User: The target is an Hpt domain-containing protein from Thiothrix, possibly just one domain of it. Where does this nanobody sit on it?

Target: MFTTLTEMLGKEAAQRFLTVAQTQLQQYQYDLQAGLQQQDWHTAAIIAHKLSATAHLYDSSTLPDLLALISSQNTEVLQQANFIDKLNQEFQQITSNIYLFIDDYP

Starting nanobody: EVQLVESGGGLVQPGGSLTLSCAASGFTFGVIMDAWYRQAPGKKRELVAAIFPGDFKKYMDSVKGRFTISRDNAKNSVYLQMNSLRAEDTAVYYCARKLPENLNETSWGQGTLVTVSS

In silico complex, binder last:
């Protein structure tokens, strides 16, 4: 879990990094949801593009694909009834893994 | 400050069932995780099950389909229903709670012993 960060920083530093990063992820989730709900595709795309730069650090094979759909403004997919739910489920998966990882003692 | 008290441990035969309870006391606001961990003699403590806001639940692979975590907010209590128990489930089980005030600080209970033996 979080092998890229652990290899880069060591486990304890990866835990400290993720403790700080999870607050920013919650803000990204909130801002993306708000943009998508308002059908503000341009604002949502800017936010998704910004998060895409670091998405690979969060141990998710799905988040980069979801962000790519938003950043390319694939409105047919973005308007599907379950898209925002899928996005929120992935953020919840990542943040729950973060909470468990920072409690994972040697 | 929160205090956690586990109960419900005991001796049970393989294939049996047991319900663990964790009563939380003290003021709690915005609980972000409740979890059950276990530690067998000579082994590392391991996560068994966790419950997050919105009733989002996680289980270790070996207990999926056999164990169920639940929360009763009115009673400020967390439960672990354990079914189809196996000898390898023998351990001290700990309740844990994480609050938003300090993500690096988790509250732990004292533990309750579960023994699965014929």
């Amino acid at each position: 879990m979080f092998t890229t960060l652990t290899e880069m920083l060591g486990k304890e530093a990866a835990q400290r990094f993720l403790t700080v990063a999870q607050t920013q992820l919650q803000q990204y989730q909130y801002d993306l949801q708000a943009g998508l709900q308002q059908q503000d595709w341009h604002t949502a795309a800017i936010i998704a593009h910004k998060l895409s730069a670091t998405a690979h650090l969060y141990d998710s094979s799905t988040l980069p694909d979801l962000l790519a759909l938003i950043s390319s403004q694939n409105t047919e997919v973005l308007q599907q009834a379950n898209f925002i739910d899928k996005l929120n489920q992935e953020f919840q998966q990542i943040t729950s893994n973060i909470y468990l990882f920072i409690d994972d003692y040697p | 400050e929160v205090q956690l008290v586990e109960s419900g441990g005991g001796l049970v035969q393989p294939g049996g069932s047991l319900t663990l309870s964790c009563a939380a006391s003290g003021f709690t606001f915005g609980v972000i995780m409740d979890a059950w961990y276990r530690q067998a003699p000579g082994k590392k403590r391991e996560l068994v099950a966790a419950i997050f806001p919105g009733d989002f639940k996680k289980y270790m692979d070996s207990v999926k389909g056999r164990f169920t975590i639940s929360r009763d907010n009115a009673k400020n209590s967390v439960y672990l229903q354990m079914n189809s128990l196996r000898a390898e489930d023998t351990a001290v089980y700990y309740c844990a709670r994480k609050l938003p005030e300090n993500l690096n600080e988790t509250s732990w209970g004292q533990g309750t012993l579960v023994t699965v033996s014929s």

Model: It lies along the target helix carrying Gln92 to Leu100, the following loop, and helical Thr19 and Gln22. No binder here has been made or tested; all structures and binding effects are predictions.

The nanobody's CDR2 covers the Gln92 to Leu100 stretch, helped by CDR1 and framework Leu47, while CDR3 reaches the loop and the other helical patch. Numbering is sequential along each chain, not an antibody scheme. Each candidate is compared with the parent sequence, meaning the best design so far.

User: Does A50L hurt or help binding?

Model: It is predicted to hurt badly. Ala50 in CDR2 only grazes target Leu100, and with leucine the binder has no reliable placement. A larger hydrophobic group could add packing, but there may be no room for it.

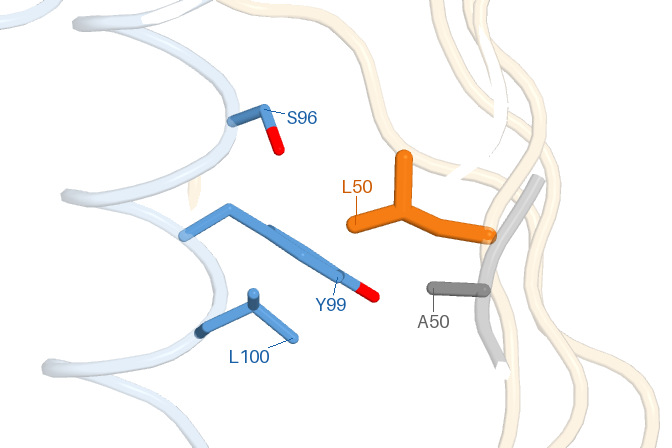
A50L with target Ser96, Tyr99 and Leu100, showing the old side chain in gray, the new in orange and target residues in blue. Dashes in these pictures mark polar contacts in a single prediction; the description keeps to bonds found in a majority of the models.

User: If we introduce F56Y, should we expect improvement?

Model: No, expect a decline. Phe56 in CDR2 rests against target Gln92, Gln93 and Ser96, whereas the tyrosine's contacts are uncertain. Although those neighbors are polar, they apparently offer the added hydroxyl no useful partner.

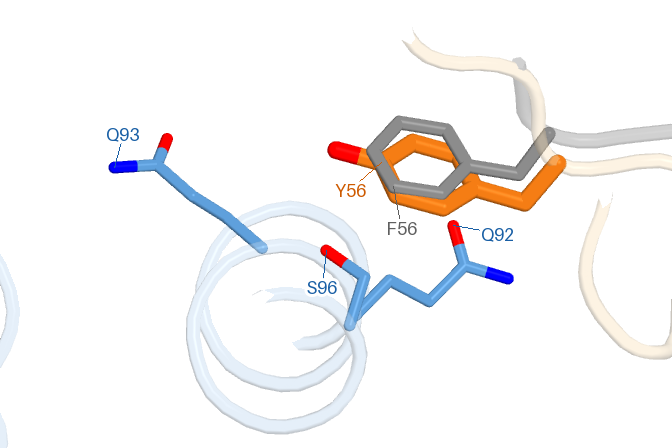
F56Y with target Gln92, Gln93 and Ser96.

User: Is T106N worth pursuing?

Model: No, predicted binding is far worse. Thr106 in CDR3 hydrogen-bonds to target Asp103, and the candidate has no dependable bound structure. Asparagine can also donate a hydrogen bond, so threonine's shorter reach or branched shape may matter.

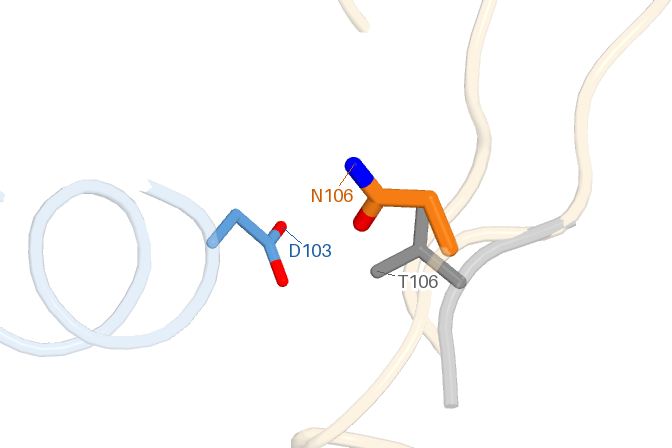
T106N overlaid on the parent's pose, with target Asp103.

User: With M33I, does the binder hold on any differently?

Model: Yes, it is predicted to lose much of its hold. Met33 in CDR1 only brushes target Leu100 and Asp103, which hardly explains so large a loss. The isoleucine cannot be placed confidently; perhaps its branching fits poorly where flexible methionine adapts.

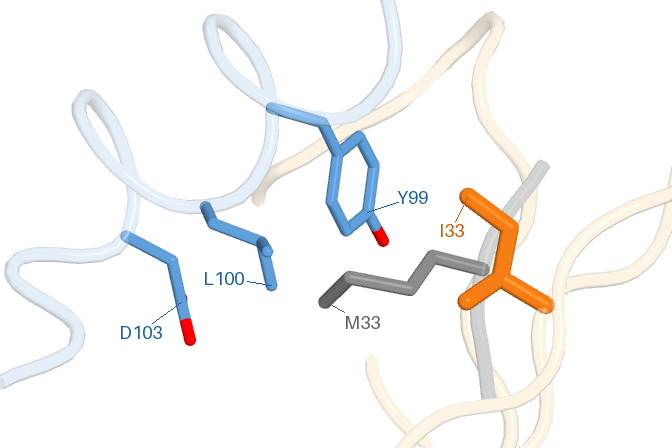
M33I with target Tyr99, Leu100 and Asp103.

User: Does F52I+L103F+N104D help or hurt?

Model: It hurts greatly in the prediction, leaving no clear binding mode. In the parent sequence, CDR2's Phe52 lies against target Ser96, Tyr99 and Leu100. In CDR3, Leu103 meets target Thr19 and Gln22, while Asn104 skims target Thr19 and Tyr105. Losing the ring at 52, crowding 103 or bringing negative charge toward an acidic loop could each contribute.

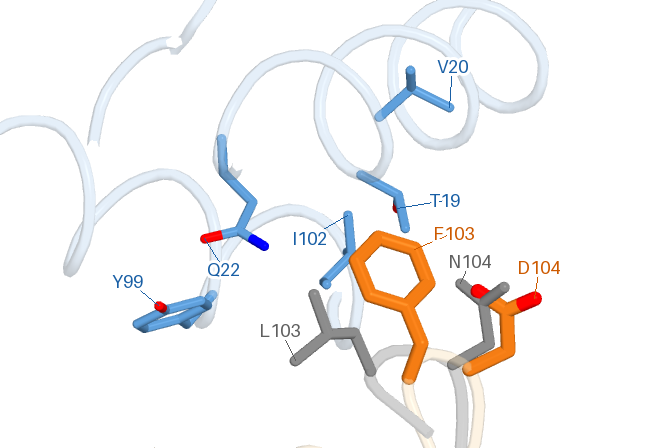
L103F+N104D overlaid on the parent's pose, with target Thr19, Gln22, Tyr99 and Ile102.

User: Should we expect F56L+K58R+K98I to improve the binder?

Model: No, expect a steep decline. Besides Phe56, this changes CDR2's Lys58, which hydrogen-bonds to target Gln93, Ser96 and Asn97, and CDR3's Lys98, which forms a salt bridge with target Asp103. Isoleucine cannot keep that bridge, but the new arrangement is uncertain and no single substitution can be blamed.

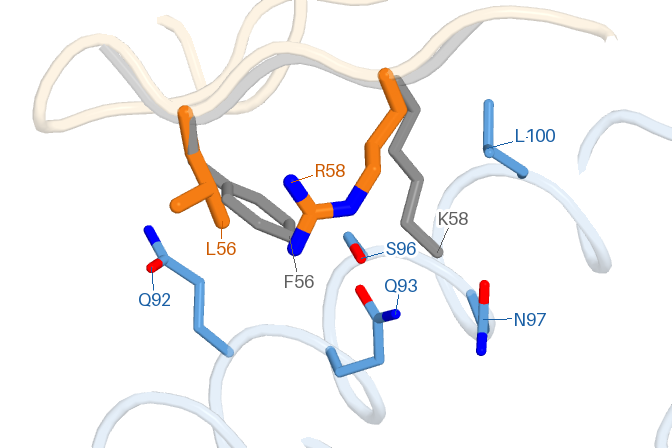
F56L+K58R overlaid on the parent's pose, with target Gln92, Gln93, Ser96 and Asn97.

User: Is F52Y+P53A+K98R worth pursuing for binding?

Model: No, it is computed to bind far worse, with no settled placement. Pro53 in CDR2 hydrogen-bonds through its backbone to target Gln92, and alanine may loosen that turn. The other substitutions keep an aromatic ring and a positive charge, but their extra bulk could also interfere.

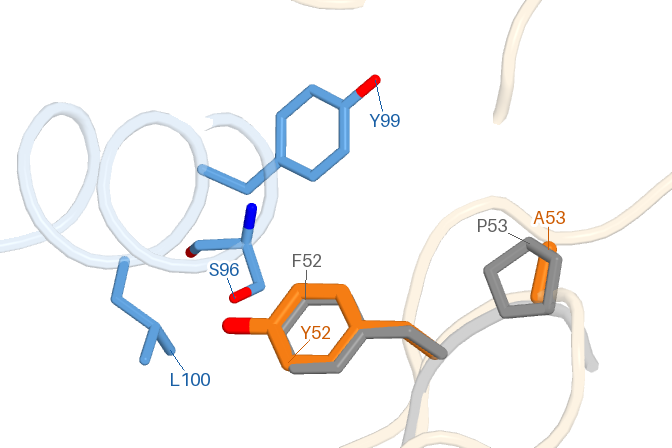
F52Y+P53A overlaid on the parent's pose, with target Ser96, Tyr99 and Leu100.

User: Does F56L alone change the binder's hold?

Model: Yes, the modelled hold weakens. Leucine's contacts are unresolved, but it keeps hydrophobic character while giving up the ring that covers target Gln92, Gln93 and Ser96. This suggests that a broad, flat face suits this helix surface.

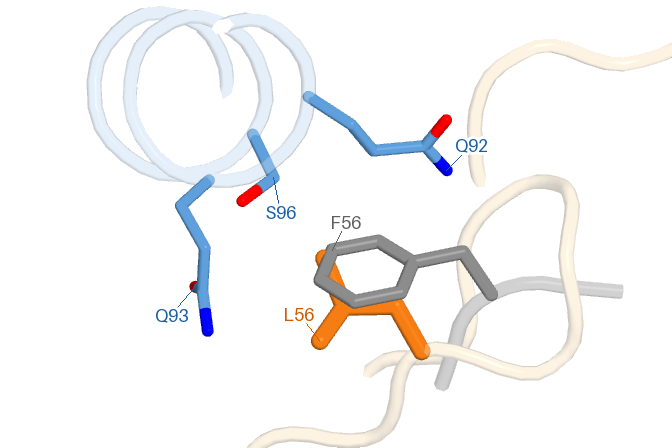
F56L with target Gln92, Gln93 and Ser96.

User: Would I32V+L103R+N104L hurt or help?

Model: It is expected to hurt severely, and no trustworthy complex emerges. Ile32 in CDR1 leans on target Tyr99, and valine shortens it. Arginine puts a charge where binder Leu103 meets target Thr19 and Gln22, while leucine at 104 removes a polar group. Their effects cannot be separated here.

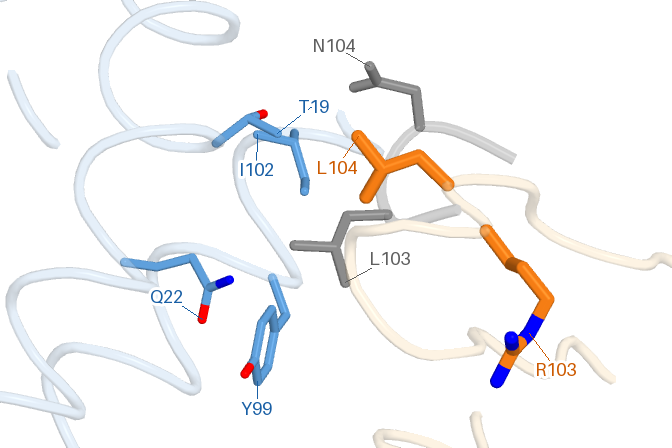
L103R+N104L overlaid on the parent's pose, with target Thr19, Gln22, Tyr99 and Ile102.

User: If we introduce F56K, should binding improve?

Model: No, expect a large drop. A flexible, charged chain replaces the ring against target Gln92, Gln93 and Ser96, and the binder's position becomes uncertain. Tyrosine and leucine cost less, plausibly because each retains more of phenylalanine's nonpolar surface.

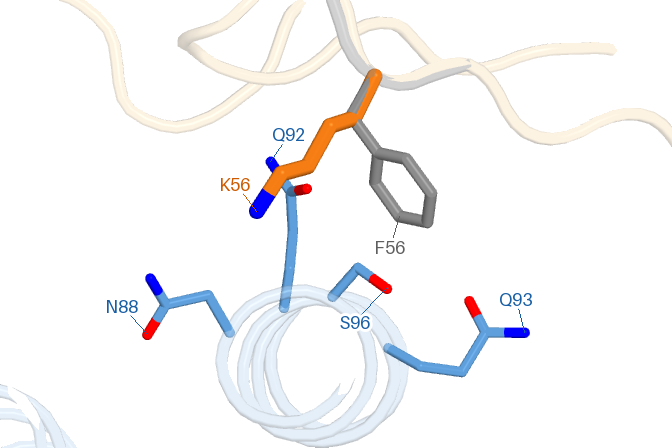
F56K overlaid on the parent's pose, with target Asn88, Gln92, Gln93 and Ser96.

User: Is I32R+F52Y+L103N a candidate to pursue?

Model: No, its predicted binding is much poorer. All three substitutions make packing residues more polar, affecting contacts around target Tyr99, Leu100, Thr19 and Gln22. Such groups are costly to bury without partners, a possible explanation given that no reliable structure shows the new contacts.

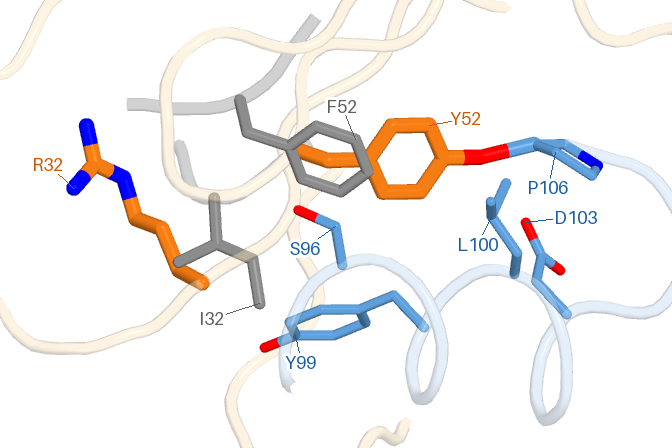
I32R+F52Y with target Ser96, Tyr99, Leu100 and Asp103.

User: If we swap in F52Q+K58E+N104Y, does the hold change?

Model: Yes, the computed hold is far weaker, with no convincing docking arrangement. The binder loses the Phe52 ring, reverses the charge facing target Gln93, Ser96 and Asn97, and gains bulk at 104. Glutamate cannot donate lysine's hydrogen bonds, though that may be only part of the cause.

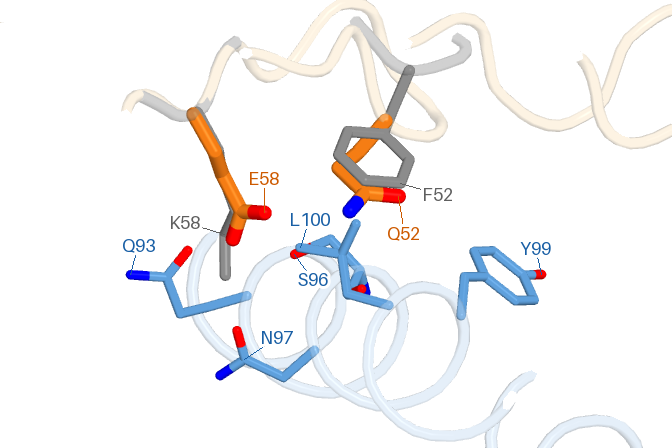
F52Q+K58E overlaid on the parent's pose, with target Gln93, Ser96, Asn97, Tyr99 and Leu100.

User: Does N104R hurt or help?

Model: It is predicted to help, and this candidate becomes the parent sequence. Where asparagine only skims the surface, arginine lies against target Asp104, forming a salt bridge and a backbone-to-backbone hydrogen bond with it. It also hydrogen-bonds to target Gln15 and the backbone of target Ile102. Its reach and positive charge seem to suit this acidic region, outweighing the lost bond from binder Pro53 to target Gln92.

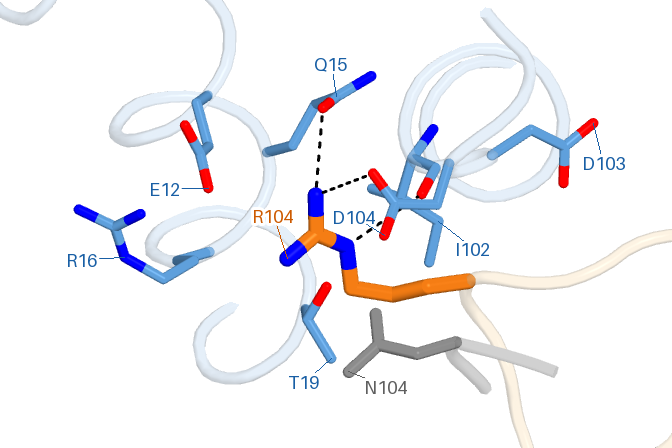
N104R with target Glu12, Gln15, Ile102, Asp103 and Asp104.

User: Should we expect a gain from adding M33E?

Model: No, expect a sharp decline. In the new parent sequence, binder Met33 nestles against target Leu100. Glutamate's placement is uncertain, but a charge probably suits that hydrophobic neighbor poorly. Since isoleucine also loses, both shape and nonpolar character seem to count.

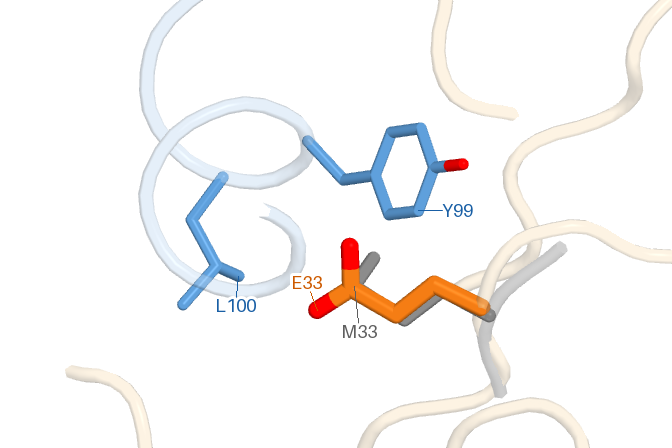
M33E overlaid on the parent's pose, with target Tyr99 and Leu100.

User: Is I32V+K58R+E105K worth pursuing?

Model: Yes, it is predicted to bind far better, and all three substitutions join N104R in the parent sequence. Binder Val32 keeps the contact with target Tyr99. Binder Arg58 keeps the hydrogen bonds to target Ser96 and Asn97, though not the packing on Ser96. CDR3 position 105 shifts its faint contact from target Asp103 to Asp104.

Elsewhere, binder Lys98 trades its salt bridge with target Asp103 and its packing against target Tyr99 for hydrogen bonds to the target backbone at Tyr99 and Ile102. Binder Leu103 gains contact with target Ile102, and binder Arg104 loses its bond to target Gln15.

Reversing a negative charge beside two aspartates may relieve repulsion, but no candidate isolates E105K. I32V and K58R also appear in earlier losing combinations, so a group's result does not settle each member's worth.

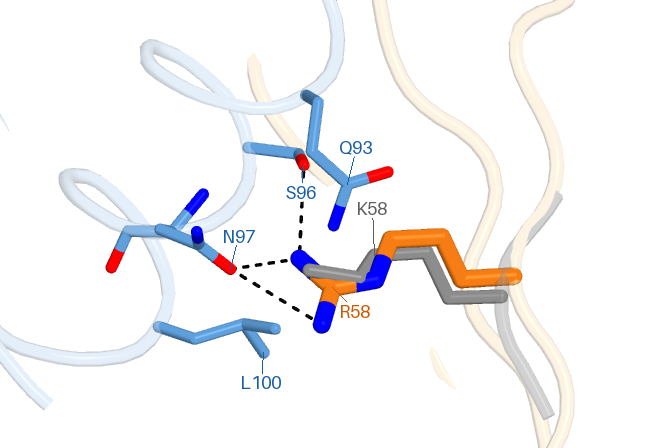
K58R with target Gln93, Ser96, Asn97 and Leu100.

User: Does the binder hold on differently with F56N+R58N+N102F?

Model: Yes, it loses much of its predicted grip and has no well-defined pose. Asparagine removes the ring at 56 and, at 58, may be too short to reach target Ser96 and Asn97. CDR3's Asn102 only lightly touches target Tyr105, so phenylalanine's role there is unclear.

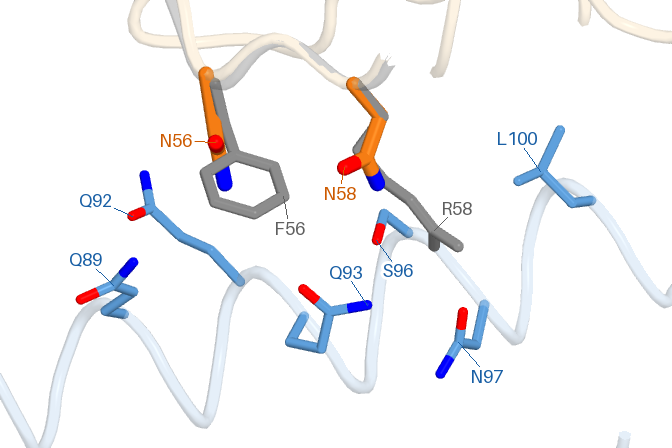
F56N+R58N overlaid on the parent's pose, with target Gln92, Gln93, Ser96 and Asn97.

User: Does K98W help or hurt?

Model: It is predicted to hurt a great deal. Binder Lys98 hydrogen-bonds to the target backbone at Tyr99 and Ile102, where the helix ends. Tryptophan gives no credible bound arrangement; its bulky, neutral ring probably cannot replace a small charged tip among backbone carbonyls.

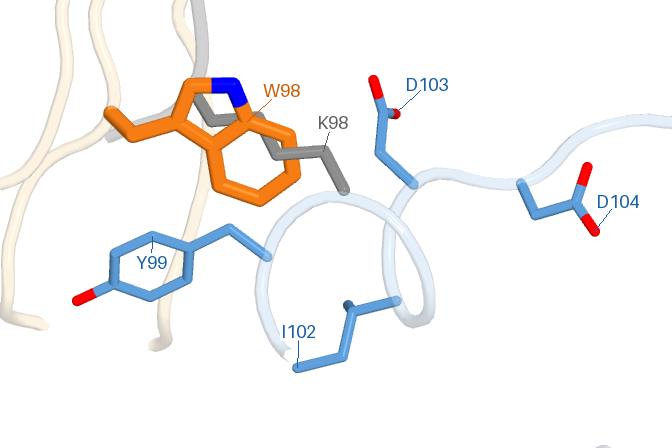
K98W with target Tyr99, Ile102, Asp103 and Asp104.

User: If we introduce G54Q, should the binder improve?

Model: No, expect no meaningful change, so the parent sequence keeps glycine. Either residue at this CDR2 position makes only glancing contact with target Gln92, suggesting room for a side chain but little for glutamine to gain.

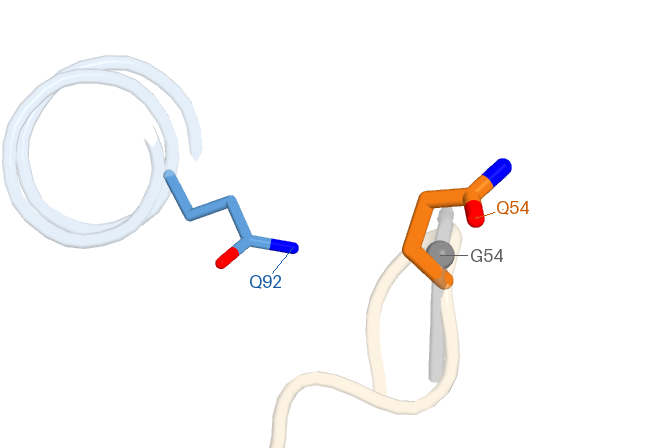
G54Q with target Gln92.

User: Which design comes out best overall?

Model: The one carrying I32V+K58R+N104R+E105K, which is predicted to bind far better than the start and has a confidently modelled interface.

Its sequence: EVQLVESGGGLVQPGGSLTLSCAASGFTFGVVMDAWYRQAPGKKRELVAAIFPGDFKRYMDSVKGRFTISRDNAKNSVYLQMNSLRAEDTAVYYCARKLPENLRKTSWGQGTLVTVSS

In the final model, binder Arg104 forms its salt bridge with target Glu12, lies against target Ile102, Asp103 and Tyr105, and hydrogen-bonds to the backbone of the latter two. Binder Thr106 hydrogen-bonds to target Asp104. The exact partners in this region therefore vary between models.

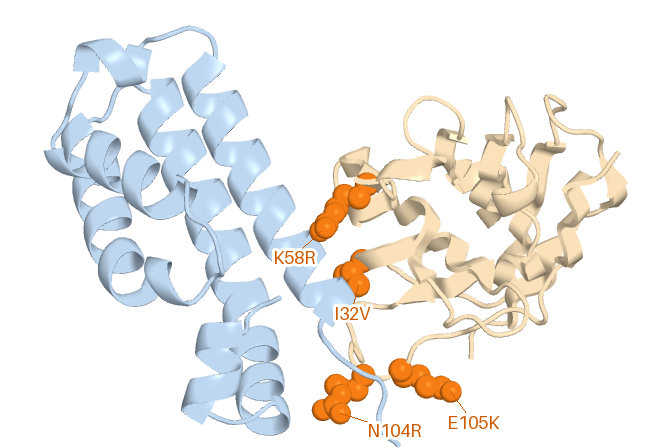
The whole final complex, with the target pale blue, the binder pale orange and side chains that differ from the start as orange spheres.

User: What does this target want from a binder?

Model: The predictions favor nonpolar packing along the helices. That means binder Phe52, Val32, Met33 and Leu47 around target Tyr99 and Leu100, binder Phe56 over target Gln92, Gln93 and Ser96, and binder Leu103 against target Thr19, Gln22, Tyr99 and Ile102.

They also favor long, positive hydrogen-bond donors on the binder: Arg58 toward target Ser96 and Asn97, Lys98 at the helix end, and Arg104 by the acidic loop, supported by the small hydroxyl of Thr106. Lys105 fits this pattern, although the evidence for it, Val32 and Arg58 is joint. Phe52 and Leu103 are likewise changed only in combinations.

They disfavor leucine's bulk at binder position 50, isoleucine or glutamate at 33, tyrosine, leucine or lysine at 56, tryptophan at 98, and asparagine at 106.